Engineer: The target is the hemerythrin-like domain-containing protein from Avrilella dinanensis.

Target sequence: MIVPTSQSLKDLIKTDYHCVYVFSSSLREYLKTESDLTKVNEYAQWFWKEYFEEQCLVEEQFFALHLSEDLPDFKKILAQHRRLKRLFTSPKNLFKALNRIEEELDAHLKFEERTLKFWLKDKTIRMKNHVDWHDFESINREYFQKKRKVSP

Starting minibinder: MTKEELAKLSKEELRRRYNQVFQYWQHYLAFVEIFPGAPLAEAYRADVAAYEREMDDVLEELSK

Predicted structure:
């Protein structure tokens, strides 16, 4: 039996920051260099569909196990997820939406990190061994095997 | 991480590392596939290859 620890959550946060950083830096660089917005949007759509939408759902499910949806900071996280979803999926102006995504995604992660650290310190959230986490690791292993390109 | 460093990890730590490296690999690969001619894609191809090697090494260690 694997006992969940604050280190497991810390590793998840670190992974999210790195992945978002890769996306955000690449997005900003291509917006600065006047790259084809169609390609830039294709990259943003990949990020949303293949990574961030699922991450938001997993996070919401995890927090809902421990928190009331009436808790102000949880409501704020949910609202930020809905806002980001709208920017990714329903932009009125593509260039403006892509710039807003970079800015608002960074702010969201900073807020989420601070809030989660507080909830762990205050014992609002207590880590447990969690079956959903093990299933997530198994799914990622299978996904890699299927998505791996033929080796160079 | 090197194979030597991985050998010191517990199975739980190895599974967490696999997931982390998988996410890194996925993100660099997506960029390379969408912008294959971009200057940054050349640097990212090295990252993709390194993460693929590390994922293989982690799976090997988990199988022991």
């Amino acid at each position: 039996m694997i006992v969940p620890t604050s280190q497991s959550l810390k590793d998840l946060i670190k992974t999210d920051y790195h992945c978002v950083y890769v996306f955000s830096s690449s997005l900003r660089e291509y917006l600065k260099t006047e790259s084809d917005l169609t390609k830039v949007n294709e990259y943003a759509q990949w990020f949303w569909k293949e990574y961030f939408e699922e991450q938001c759902l997993v996070e919401e499910q995890f927090f809902a196990l421990h928190l009331s949806e009436d808790l102000p900071d949880f409501k704020k996280i949910l609202a930020q997820h809905r806002r980001l979803k709208r920017l990714f999926t329903s932009p009125k102006n593509l260039f403006k939406a892509l710039n807003r995504i970079e800015e608002e995604l960074d702010a969201h992660l900073k807020f989420e990190e601070r809030t989660l650290k507080f909830w762990l310190k205050d014992k609002t959230i207590r880590m447990k061994n969690h079956v959903d986490w093990h299933d997530f690791e198994s799914i990622n292993r299978e996904y890699f095997q299927k998505k791996r390109k033929v080796s160079p | 991480m090197t194979k030597e460093e991985l050998a010191k990890l517990s199975k739980e730590e190895l599974r967490r590392r696999y997931n982390q490296v998988f996410q890194y690999w996925q993100h660099y690969l997506a960029f390379v596939e969408i912008f294959p001619g971009a200057p940054l894609a050349e640097a990212y191809r090295a990252d993709v290859a390194a993460y693929e090697r590390e994922m293989d090494d982690v799976l090997e260690e988990l199988s022991k």

Analyst: All structures and binding outcomes here are predictions, with no experimental measurements behind them.

Engineer: What does changing leucine 40 to tryptophan, in the binder's third helix, do?

Analyst: It is expected to hurt, so the starting design remains the reference, our best so far. Leu40 only grazes target Ser26, and with tryptophan the binder cannot be placed reliably. The large ring may not fit, though that is an inference.

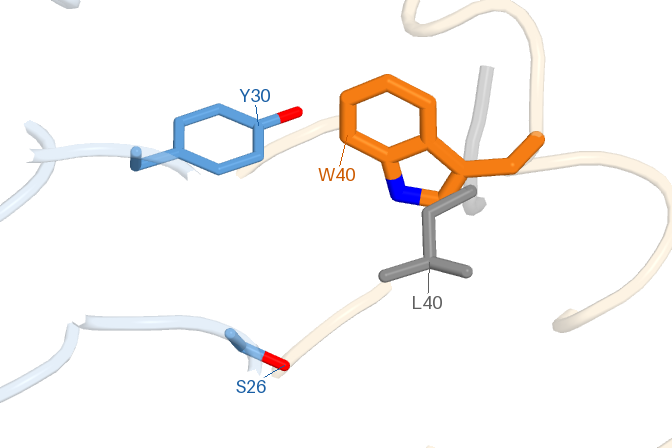
Leucine 40 to tryptophan, overlaid on the earlier pose near target Ser26 and Tyr30, with the old side chain gray, the new one orange and target residues blue. In every panel, a dashed line is a polar contact in that particular model; the description keeps to bonds found in a majority of the models.

Engineer: What about phenylalanine 35 to methionine, in the loop before that helix?

Analyst: Predicted affinity is much higher, and this mutant becomes the reference. Met35 keeps the contacts with target Tyr30 and Lys39 and trades Tyr43 for Val40. Nearby, binder Ile34 gains target Trp46 and binder Leu40 settles against target Ser26 and Glu29, although contacts with target Phe136 and Phe144 are lost. A flexible chain may fit here more closely than a rigid ring.

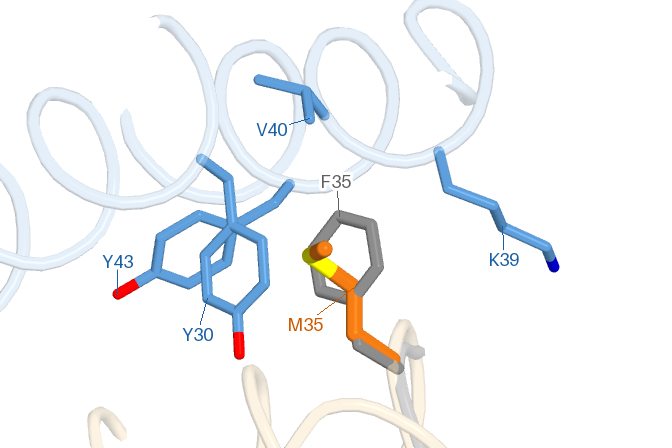
Phenylalanine 35 to methionine, overlaid on the new pose with target Tyr30, Lys39, Val40 and Tyr43.

Engineer: And phenylalanine 22 to tyrosine, in the second helix?

Analyst: Predicted binding is about the same, so Phe22 stays. Neither ring touches the target consistently in this design. The pose shifts, with binder Ile34 exchanging target Trp46 for Lys39 and binder Tyr44 reaching target Val22, but there is no clear net benefit.

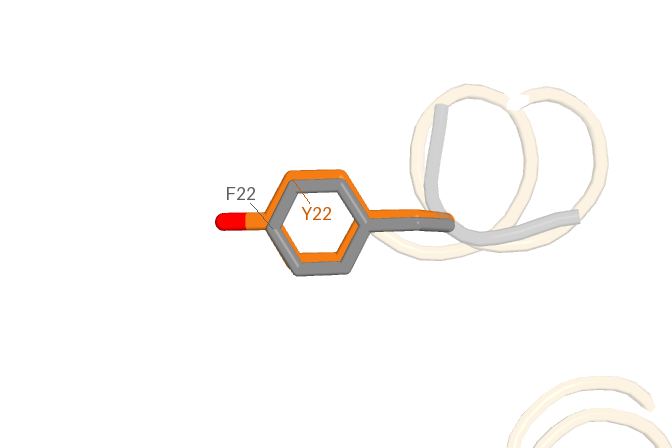
Phenylalanine 22 to tyrosine, with no target residue near enough to show.

Engineer: How does tyrosine 24 to threonine fare, on the same helix?

Analyst: The modelled interaction gets much weaker. Tyr24 lies across target Thr15, His18 and Cys19, whereas threonine reaches only His18, and binder Gln23 also loses target Thr15. The short side chain probably cannot cover the surface that the ring does.

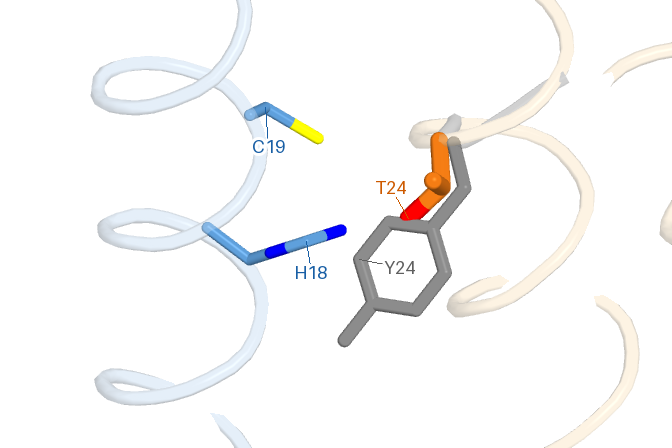
Tyrosine 24 to threonine, overlaid on the new pose beside target His18 and Cys19.

Engineer: A turn further along, what comes of histidine 27 to isoleucine?

Analyst: It is predicted to improve binding and joins Met35 in the reference. Ile27 keeps target Cys19, Trp46, Phe47 and Tyr51, adding Val22 and a backbone hydrogen bond to Tyr43. The pose shifts, bringing binder Ala30 against target Tyr43 and breaking the salt bridge from binder Arg16 to target Asp11. This largely hydrophobic pocket seems to suit a compact nonpolar group better than a polar ring.

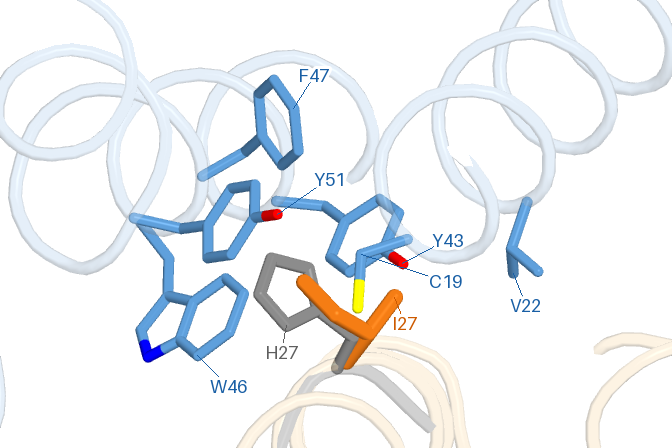
Histidine 27 to isoleucine, overlaid on the new pose among target Cys19, Val22, Tyr43, Trp46, Phe47 and Tyr51.

Engineer: What about tyrosine 18 to phenylalanine, earlier in that helix?

Analyst: This mutant is a better predicted binder and becomes the reference. Tyr18 only brushes target Val150, while Phe18 nestles against target Phe136, Ile139, Asn140 and Tyr143. Binder Arg16 also gains hydrogen bonds with target Ser6 and Gln7. Burying a hydroxyl without a partner is costly, so removing it may let the ring tuck in.

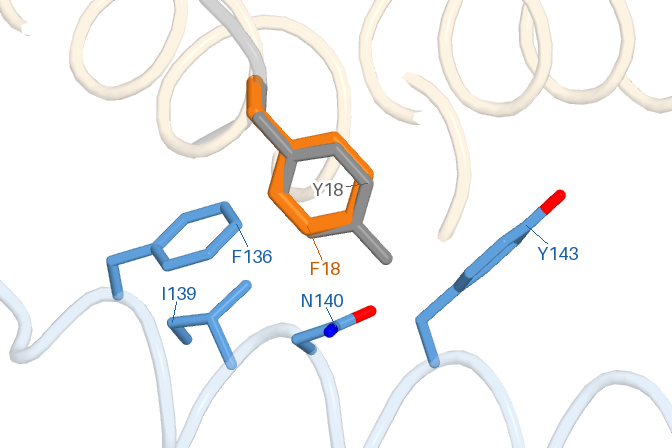
Tyrosine 18 to phenylalanine, overlaid on the new pose with target Phe136, Ile139, Asn140 and Tyr143.

Engineer: In the third helix, what does aspartate 56 to tyrosine do?

Analyst: Predicted affinity is lower. Asp56 makes a hydrogen bond to target Tyr143 and a salt bridge with Lys147. Tyrosine gives these up to rest on target Phe144, and in the shifted pose binder Arg16 loses its new hydrogen bonds. The added packing apparently does not repay the polar losses.

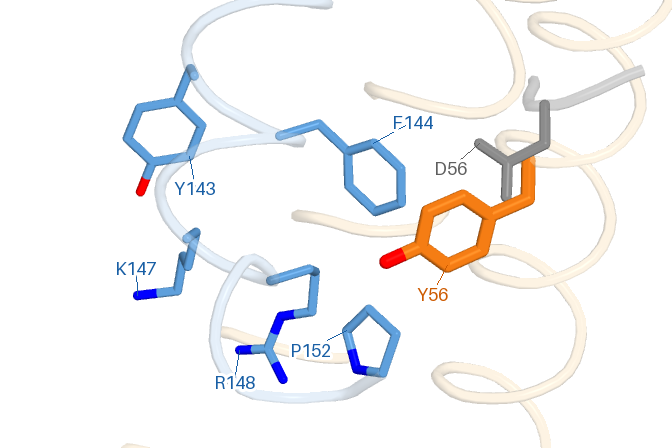
Aspartate 56 to tyrosine, near target Tyr143, Phe144, Lys147 and Arg148.

Engineer: Back in the second helix, how about isoleucine 27 to tryptophan?

Analyst: That is expected to hurt badly. Ile27 sits among target Cys19, Val22 and the pocket's aromatic rings, while the mutant has no dependable bound arrangement. The likeliest reading is that tryptophan is too large for the space.

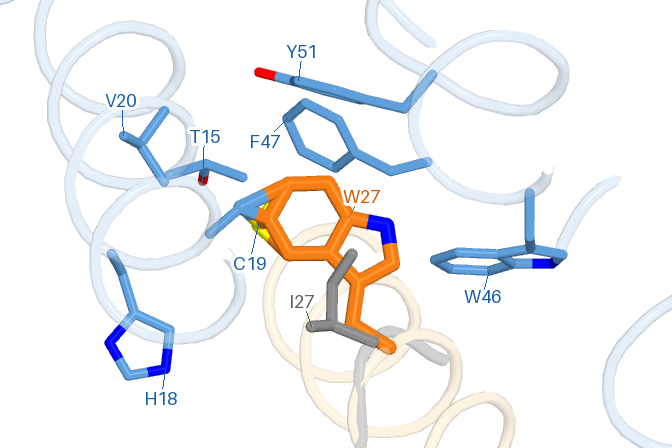
Isoleucine 27 to tryptophan, with target His18, Cys19, Trp46, Phe47 and Tyr51.

Engineer: And isoleucine 27 to leucine?

Analyst: It is a poorer predicted binder, so Ile27 stays. Leucine keeps most of the pocket contacts but misses target Tyr51. Binder Gln23 also loses its hydrogen bond to target His134, and binder Tyr44 leaves target Val22. Since these side chains are the same size, the position of the branch seems to matter.

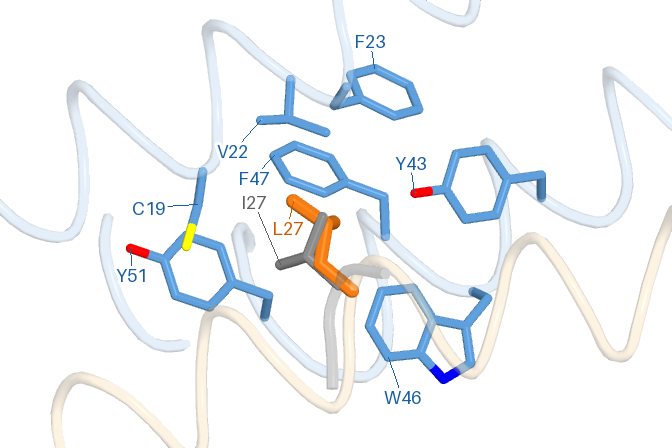
Isoleucine 27 to leucine, among target Cys19, Val22, Tyr43, Trp46, Phe47 and Tyr51.

Engineer: What happens with glutamine 23 to isoleucine, one turn back?

Analyst: The replacement is predicted to impair binding. Both residues touch target Thr15 and Tyr51, but glutamine also reaches Trp133 and hydrogen bonds to His134, which a hydrocarbon side chain cannot do. Binder Arg16 and Ile27 lose contacts too. This site appears to reward length and a polar tip.

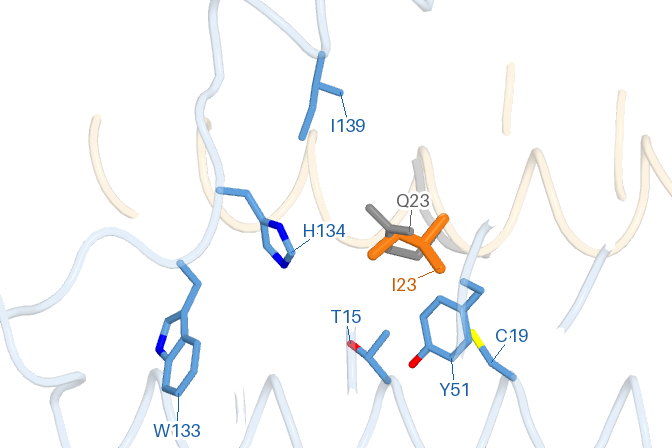
Glutamine 23 to isoleucine, beside target Thr15, Tyr51, Trp133 and His134.

Engineer: On the same face, what about asparagine 19 to arginine?

Analyst: Predicted affinity is far lower. Asn19 hydrogen bonds to target Thr5 and the backbone of His134, and with arginine the binder's placement becomes uncertain. A long, charged side chain probably cannot reproduce the small amide's close bridging.

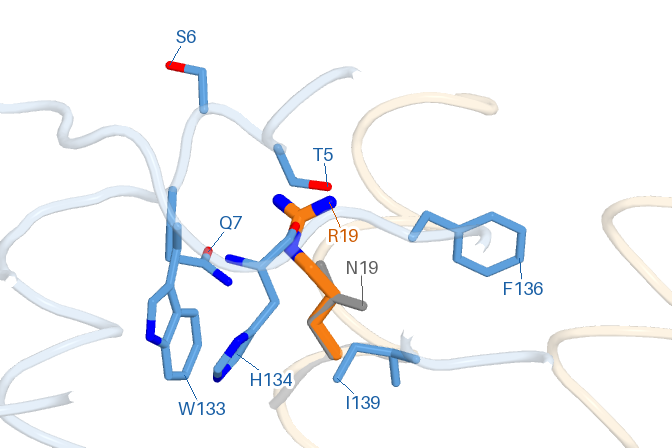
Asparagine 19 to arginine, overlaid on the earlier pose near target Thr5, Trp133, His134 and Phe136.

Engineer: How does methionine 55 to phenylalanine do, in the third helix?

Analyst: The modelled interaction gets weaker. Met55 leans on target Tyr143, whereas Phe55 meets Phe144 in a shifted pose. Binder Arg15 gains a salt bridge to target Glu137 but leaves Phe136, and binder Arg16 loses its hydrogen bonds. The stiffer ring may push the binder into a less favorable position.

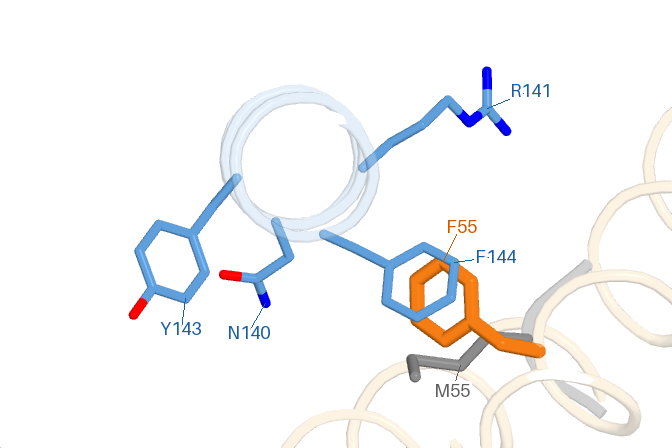
Methionine 55 to phenylalanine, with target Asn140, Arg141, Tyr143 and Phe144.

Engineer: And phenylalanine 22 to tryptophan, in the second helix?

Analyst: It is expected to hurt. In the current reference, Phe22 does touch the target, at Ile139, Glu142 and Tyr143, and tryptophan meets the same residues, so local contacts don't explain the result. Elsewhere some contacts form, while binder Arg16 lets go of target Ser6 and Gln7, which may contribute.

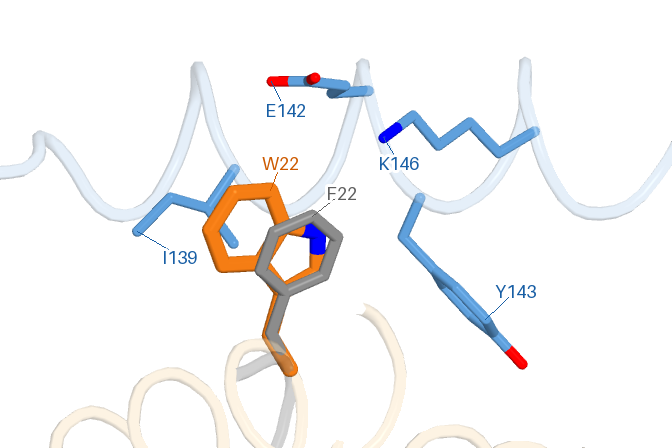
Phenylalanine 22 to tryptophan, beside target Ile139, Glu142, Tyr143 and Lys146.

Engineer: At that helix's far end, what does isoleucine 34 to glutamate do?

Analyst: It makes a far poorer predicted binder. Ile34 rests against target Lys39, Glu42 and Tyr43, and no trustworthy pose emerges with glutamate. Losing nonpolar surface while putting a negative charge near target Glu42 could be responsible, despite the neighboring lysine.

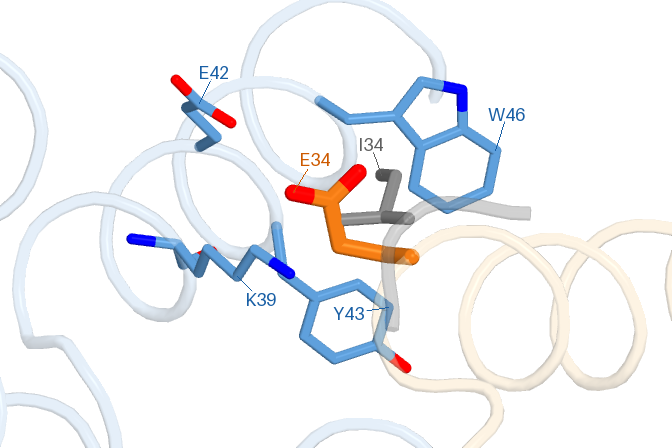
Isoleucine 34 to glutamate, near target Lys39, Glu42, Tyr43 and Trp46.

Engineer: What about leucine 40 to serine, in the third helix?

Analyst: It is predicted to impair binding severely. Leu40 now lies against target Glu29 and Tyr30, with a backbone hydrogen bond to Tyr30, while the serine mutant cannot be positioned with confidence. Given the earlier tryptophan result, a medium-sized hydrophobic side chain seems to fit best.

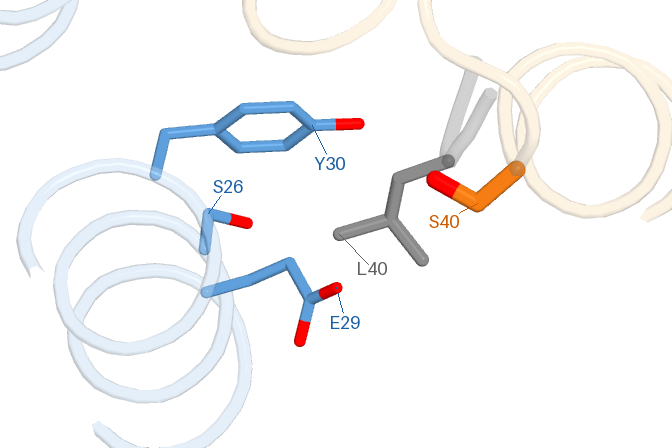
Leucine 40 to serine, overlaid on the earlier pose with target Ser26, Glu29 and Tyr30.

Engineer: How does glutamine 20 to arginine turn out, in the second helix?

Analyst: Predicted affinity is lower. Gln20 touches and hydrogen bonds to target Thr15. Arginine instead forms a salt bridge with target Asp11, and binder Arg16 loses its hold on target Ser6 and Gln7. The new charge pair is apparently worth less than what it displaces.

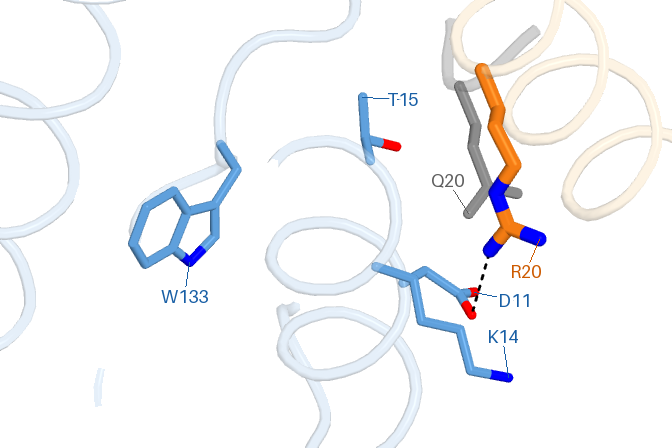
Glutamine 20 to arginine, near target Asp11, Lys14, Thr15 and Trp133.

Engineer: And methionine 35 to isoleucine, in the loop?

Analyst: The modelled interaction weakens, so Met35 stays. Both side chains meet target Tyr30, Lys39 and Val40, leaving no obvious local cause. Farther away, binder Gln23 loses target Trp133 and His134, so the branched residue may subtly alter how the helix sits.

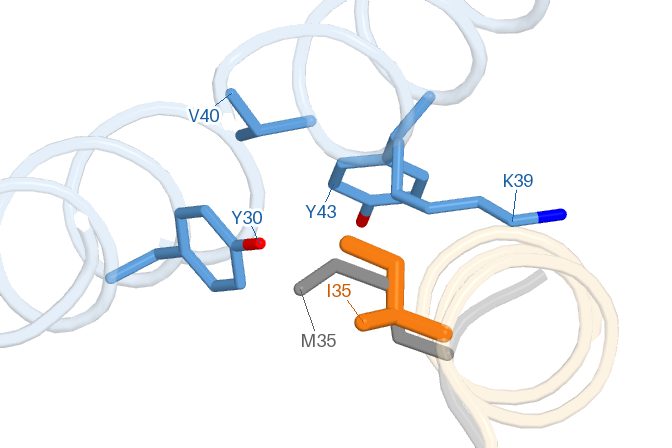
Methionine 35 to isoleucine, with target Tyr30, Lys39, Val40 and Tyr43.

Engineer: Which design is best overall?

Analyst: The one combining phenylalanine 35 to methionine, histidine 27 to isoleucine and tyrosine 18 to phenylalanine. It is a far better predicted binder than the start, with a confidently modelled interface.

Final sequence: MTKEELAKLSKEELRRRFNQVFQYWQIYLAFVEIMPGAPLAEAYRADVAAYEREMDDVLEELSK

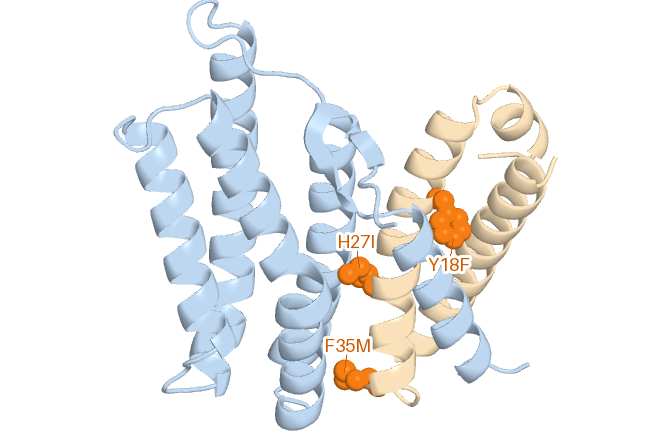
The final complex, with the target pale blue, the binder pale orange and the changed side chains as orange spheres.

Engineer: So what does this target want from a binder?

Analyst: The predictions favor closely fitted hydrophobic side chains along the second helix and just beyond it. That means isoleucine at 27 in the target's aromatic pocket, phenylalanine at 18 against target Phe136 and Ile139, and binder Ile34, Met35 and Leu40 around target Tyr30 and Tyr43. Binder Tyr24 supplies a broad ring over target Thr15, His18 and Cys19.

They also favor keeping the binder's polar links: the amides at 19, 20 and 23, Asp56 opposite target Lys147, and the hydrogen bonds of binder Arg16, which vanish in several poorer mutants. They argue against extra bulk at 22, 27, 40 and 55, small polar residues at 24 and 40, glutamate at 34, and arginine at 19 or 20. At 27 and 35, even a similarly sized hydrophobic replacement lowers predicted affinity, so shape appears to matter alongside chemistry.